# Side-chain swaps in a minibinder against cytochrome c

The target is cytochrome c from Alphaproteobacteria, possibly a single domain of the full protein.

Target sequence: MGIRVPAMVLAVWLLPLQVSAQATGPSGQAMAQTCYVCHGPAGKSDGPIASLAGLPRDHIVRQMADFKADRRPGTIMNRIAKGYSDEQIAAIADFIATLK

Starting design: MEEEEEKEEKELKYARQLLIMIIILLQIIATNPNSDPKEIRRDIENIILLIEIIRNKDFERYKHKQW

Computed backbone of the complex, before any changes:
């Protein structure tokens, strides 16, 4: 009983590695940054591509799901949407819906 | 300050946005080698269309397209 000194030393070294190994994919905020490349800074477009800022969460979710399933005809968004899981789409929509 | 040049600056900004779309389409093709050939053909046709819009500065004609 009580021979924990090696475990305590290992725990110090393993804790940072375990946290790094448990790092998950990008947040909705981080994923939304890639959207701004085309849709404009903070989702506000000044060009032929539509703005995202100000859209309701459920509208974004529905549009992305429709693109992903080819129910909504597009050019690039059909291909982009297929690259995201439904959970990722929801996370992106949650974040974008907070933009004023 | 030259405010009358805003139109030309907007056209350059639009061209940059469309160039980024072309790059993304090319990346999608390159990273999805098992895509349906008809999908790849459509991607290439869209890339060509985007290039022609940029070359001709015909941004108004394509405002109705869903991107």
């Amino acid at each position: 009983m009580g021979i924990r000194v090696p475990a305590m030393v290992l725990a110090v070294w393993l804790l940072p590695l375990q946290v790094s190994a448990q790092a998950t994919g990008p947040s909705g905020q981080a994923m939304a940054q890639t959207c701004y490349v085309c849709h404009g800074p903070a989702g506000k477009s000044d060009g032929p591509i539509a703005s995202l800022a100000g859209l309701p969460r459920d509208h974004i979710v529905r549009q992305m799901a429709d693109f992903k399933a080819d129910r909504r005809p597009g050019t690039i968004m059909n291909r982009i949407a297929k690259g995201y899981s439904d959970e990722q789409i929801a996370a992106i929509a949650d974040f974008i819906a907070t933009l004023k | 300050m030259e405010e009358e040049e805003e139109k030309e600056e907007k056209e350059l900004k639009y061209a940059r946005q469309l160039l980024i779309m072309i790059i993304i389409l090319l990346q999608i093709i390159a990273t999805n080698p098992n895509s349906d050939p008809k999908e790849i053909r459509r991607d290439i046709e869209n890339i060509i269309l985007l290039i022609e819009i940029i070359r001709n500065k015909d941004f108004e004609r394509y405002k109705h397209k869903q991107w």

The structures and outcomes described here are computed by a structural model, so they are plausible but have not been checked by experiment.

The starting design is a 67-residue helical minibinder that the model cannot place on the target with any certainty. Each variant is made from, and compared with, the best design so far, called the parent sequence. Swaps are always in the binder, and target residues are labelled as such.

Variant 1. Y14R+N46H is inferior by the score. An aromatic ring in helix 1 becomes a positive side chain, and an amide in helix 2 becomes an imidazole. Neither design has a reliable pose, so contacts cannot explain the drop.

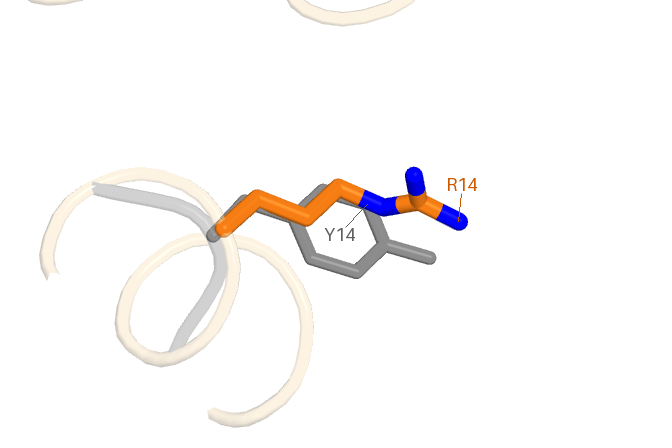
Y14R, with the old binder laid onto the new pose, the old side chain gray and the new one orange; target residues, blue in close-ups, are too distant to be drawn here. Dashes in these pictures mark polar contacts in a single prediction; the discussion ignores those that don't recur across predictions.

Variant 2. K13E+M21F is inferior to the parent sequence. Both swaps lie in helix 1, where one reverses a charge and the other trades flexible methionine for a bulky ring. The binder's placement stays uncertain.

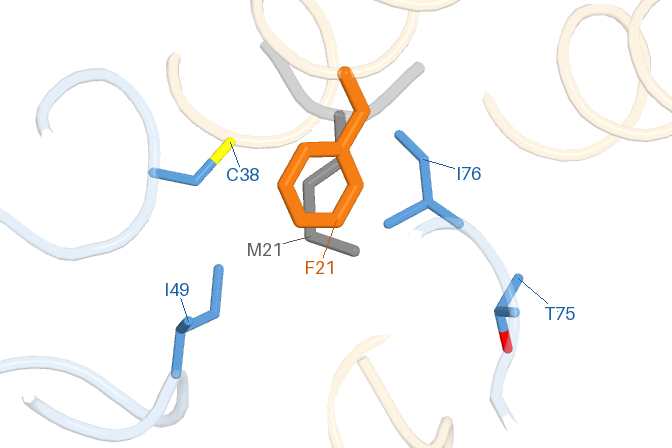
M21F, with target C38, I49, T75 and I76.

Variant 3. With M21F+E39Y, the score is inferior. The phenylalanine now comes with a tyrosine in place of an acid in helix 2. Neither pairing of F21 yields a settled pose, though its own effect is not isolated.

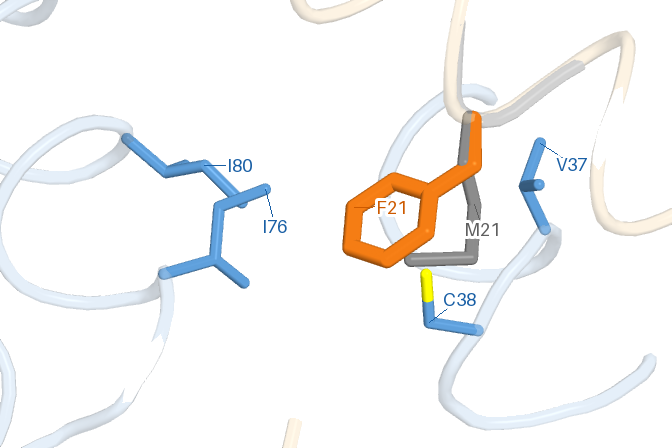
M21F, with the old binder laid onto the new pose, beside target V37, C38, I76 and I80.

Variant 4. E39K+K65H+W67V gives an inferior design. It reverses a charge in helix 2, replaces a lysine in helix 3 and shrinks the terminal tryptophan. There is no dependable interface to show which change is responsible.

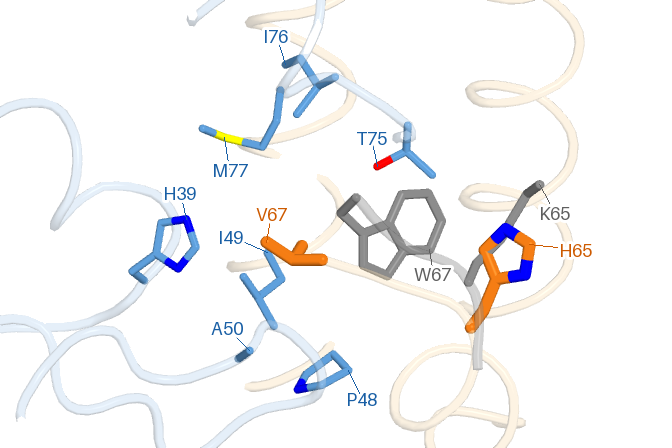
W67V and K65H, with target H39, P48, I49, A50, T75, I76 and M77.

Variant 5. Y14D+Q66G is about level with the parent sequence, which is kept. An acid in helix 1 and a glycine in the C-terminal tail leave the binder without a defined place on the target.

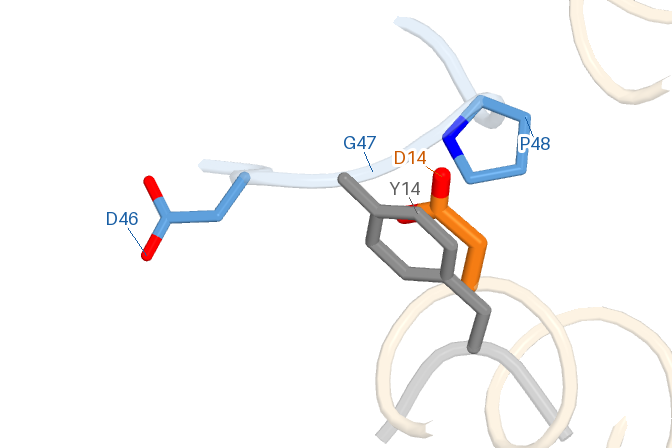
Y14D, with target D46, G47 and P48.

Variant 6. I24K+I28P proves inferior by the score. Two hydrophobic residues of helix 1 give way to a charge and a proline, which tends to break helices. That may account for the loss, but neither pose is clear enough to tell.

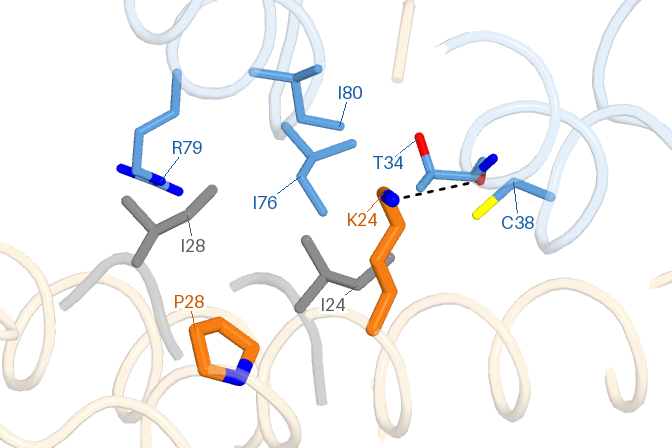
I24K and I28P, with target T34, C38, I76, R79 and I80.

Variant 7. Y14H+L50M+Q66G leaves the score essentially unchanged and is not carried forward. A smaller ring in helix 1, a more flexible side chain in helix 2 and a glycine in the tail do not resolve how the binder sits.

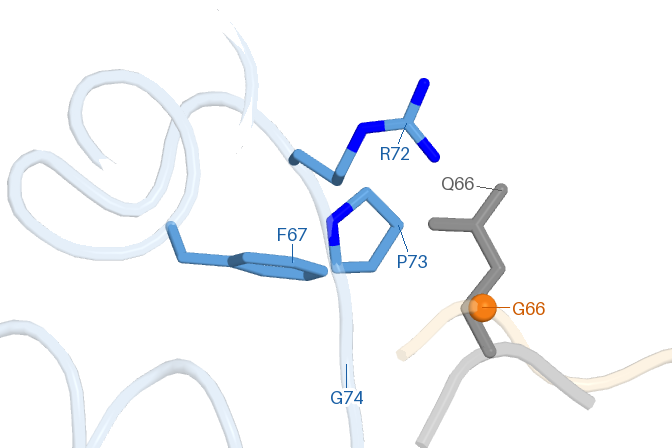
Q66G, with target F67, R72, P73 and G74.

Variant 8. Y14N alone is roughly equal by the score, so the parent sequence stands. The binder is not reliably docked with either residue, which may be why exchanging the ring for a small amide matters little.

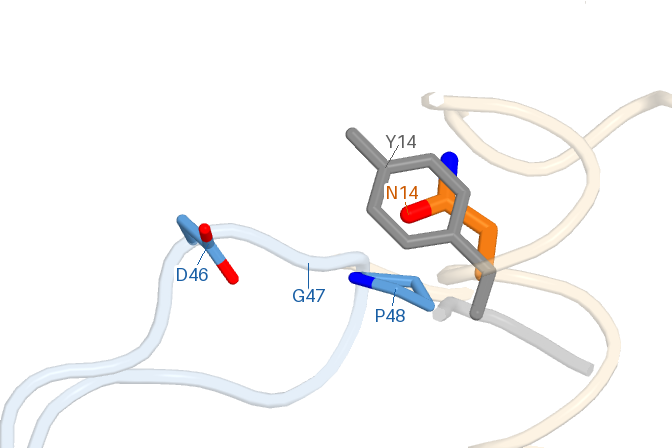
Y14N, with target D46, G47 and P48.

Variant 9. I20R+E39R is inferior. Arginines replace a hydrophobic residue in helix 1 and an acid in helix 2, making the binder more positive. The pose remains unresolved, and so does the cause.

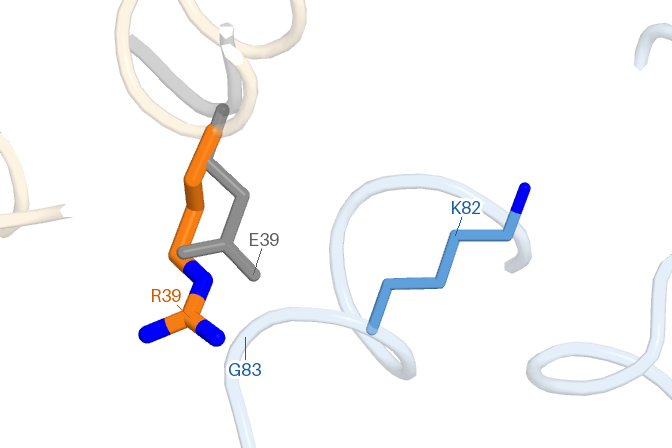
E39R, with the old binder laid onto the new pose, beside target K82 and G83.

Variant 10. K10R+M21I is superior by the score and becomes the parent sequence. The binder now takes a defined pose, with I21 in helix 1 resting against target I49 and I76. R10, earlier in the same helix, makes no lasting contact. A compact, branched side chain plausibly suits these two target isoleucines, so M21I is the likelier cause, although the swaps are not tested separately.

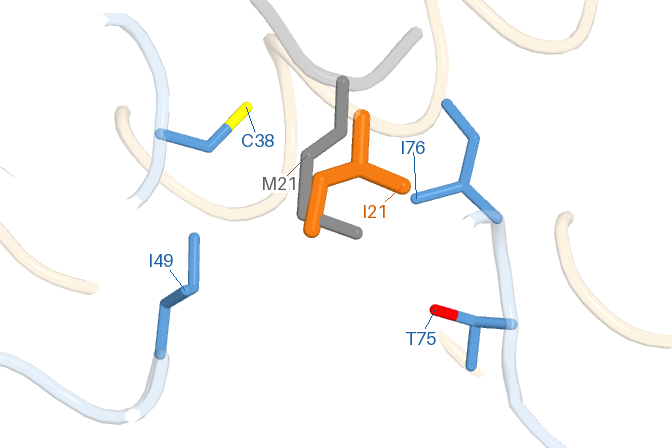
M21I, with target C38, I49, T75 and I76.

Variant 11. Q17A+I21P comes out inferior. In the parent sequence, Q17 hydrogen-bonds to target D46 and I21 meets target I49 and I76, whereas the variant has no trustworthy pose. Alanine's side chain cannot form that bond, and proline probably distorts helix 1, so either swap could be at fault.

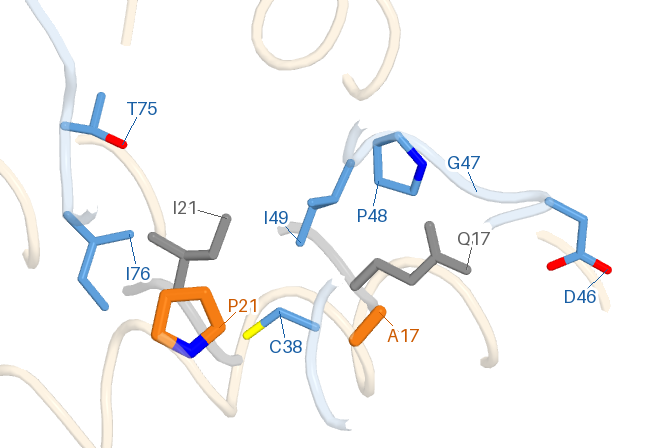
I21P and Q17A, with target residues including D46, I49 and I76.

Variant 12. L50I+R55E+Q66G is far superior by the score, and all three swaps are carried forward. In helix 2, I50 just grazes target T75, where leucine had no stable contact, and position 55 has no consistent target partner before or after. In the tail, glycine gives up the hydrogen bond from Q66 to target T75. Its neighbour W67 leaves target L55 and Q63, settles against target H39 and forms a backbone-to-backbone hydrogen bond with target T75. The binder's loop residue S35 also gains a hydrogen bond to target R79. Glycine's flexibility may let the tail rearrange, but the gain belongs to the three swaps together, and variants 5 and 7 carry Q66G without improving.

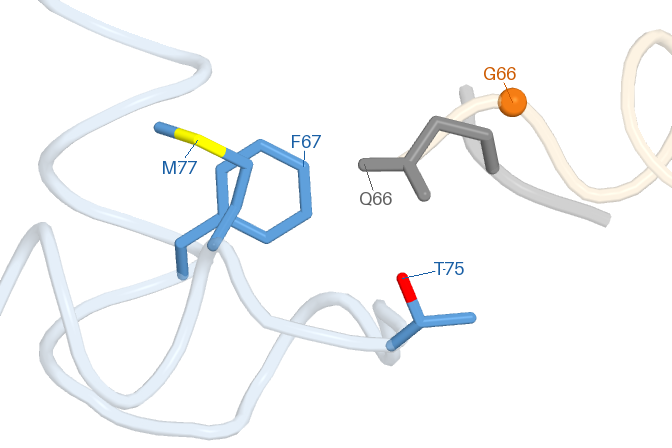
Q66G, with target F67, T75 and M77.

Variant 13. L49F+I51L yields a superior score and is adopted. In helix 2, F49 lies against target T75, while the leucine it replaces had no persistent contact. Position 51 has none with either residue. Elsewhere, L18 gains packing against target I49, E39 against target R79, and I50 against target T75. The larger ring may reach the threonine more easily, though I51L could also help by adjusting how the helices fit together.

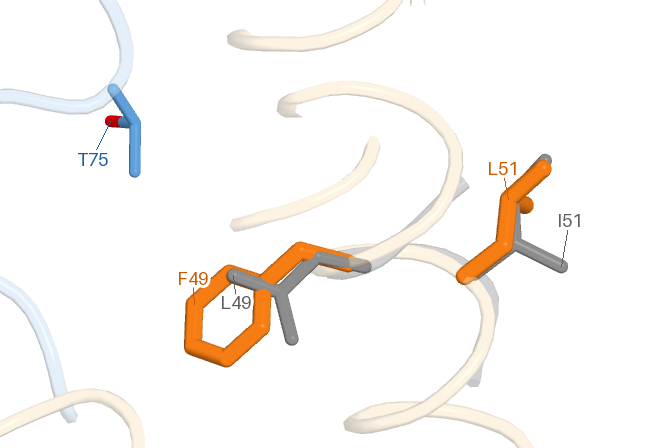
L49F and I51L, with target T75.

Variant 14. I21M+I28L is far inferior by the score. The parent sequence sets I21 against target I49 and I76, and I28 against target R79, but the variant can no longer be placed reliably. Both replacements are hydrophobic, which suggests that side-chain shape matters on this face of helix 1. The return of methionine fits the reading of variant 10, although I28L may share the blame.

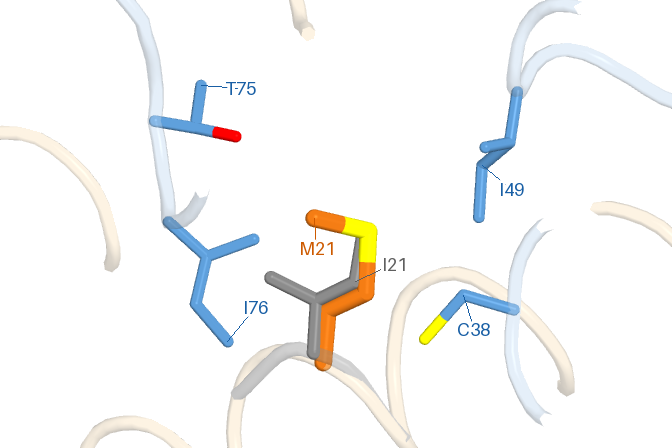
I21M, with target C38, I49, T75 and I76.

Variant 15. Y14N, made on the current parent sequence, is inferior. Tyrosine covers target G47 and P48, while asparagine reaches only the proline, and the hydrogen bond from Q17 to target D46 disappears. A flat ring suits a glycine-proline surface and may steady this end of helix 1. The same swap is neutral in variant 8, so the ring appears to matter once the binder has a defined pose.

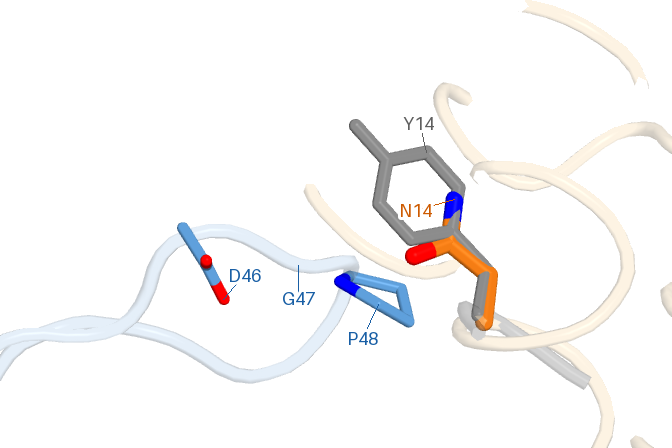
Y14N, with target D46, G47 and P48.

Variant 16. E2S is superior by the score and is kept. It removes a negative charge from the N-terminal loop. Neither residue stays in touch with the target, so the contacts do not explain the gain.

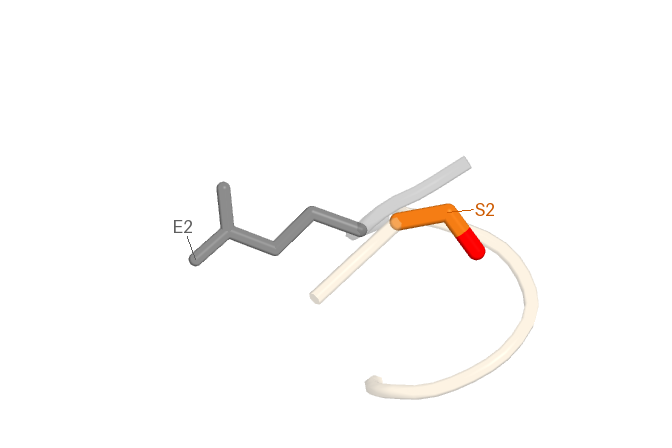
E2S, with no target residue near enough to be drawn.

The best design is variant 16, which carries E2S+K10R+M21I+L49F+L50I+I51L+R55E+Q66G. It is far superior to the starting design by the score, and its interface is predicted with confidence.

Final sequence: MSEEEEKEERELKYARQLLIIIIILLQIIATNPNSDPKEIRRDIENIIFILEIIENKDFERYKHKGW

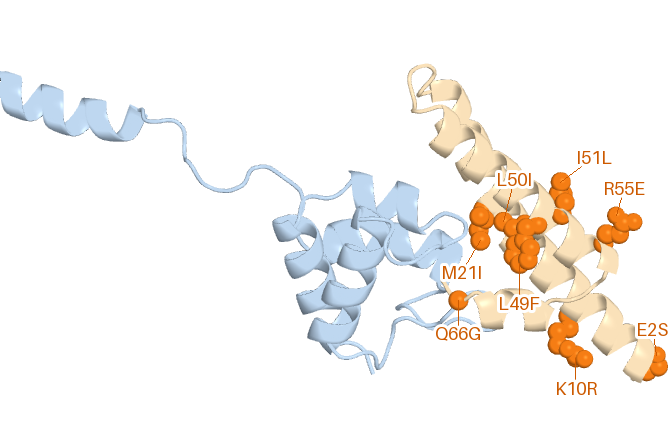
The final complex, with the target pale blue, the binder pale orange and the side chains that differ from the start as orange spheres.

The predictions favor a closely fitted hydrophobic face on helix 1. I21 meets target I49 and I76, and I24, L25 and I28 also gather around target I76. Toward the start of the helix, L18 lies against target P48 and I49, and an aromatic ring at position 14 covers target G47 and P48. Beside them, target D46 takes a salt bridge from K13 and a hydrogen bond from Q17.

On helix 2, the favored design pairs complementary charges: E39 with target R79 and K82, D43 with target R79, and R42 with target D70. The match is imperfect, since E39 is also near target D70 and R42 near target K82. Target T75 is surrounded by the binder's nonpolar F49 and I50, along with K65 and the hydrogen-bonding N46 and Y62. From helix 3, F59, Y62 and K63 rest on target P48. In the tail, glycine precedes a large aromatic residue, W67, which ends up against target H39, A50, L52, L55 and F67. Most of these positions are never varied alone, so their roles are inferred from the modelled pose.

For predicted binding, it is safest to keep isoleucine at positions 21 and 28 and tyrosine at 14. The predictions argue against proline in helix 1, charges on its hydrophobic face, and assuming that one hydrophobic side chain can stand in for another of similar size.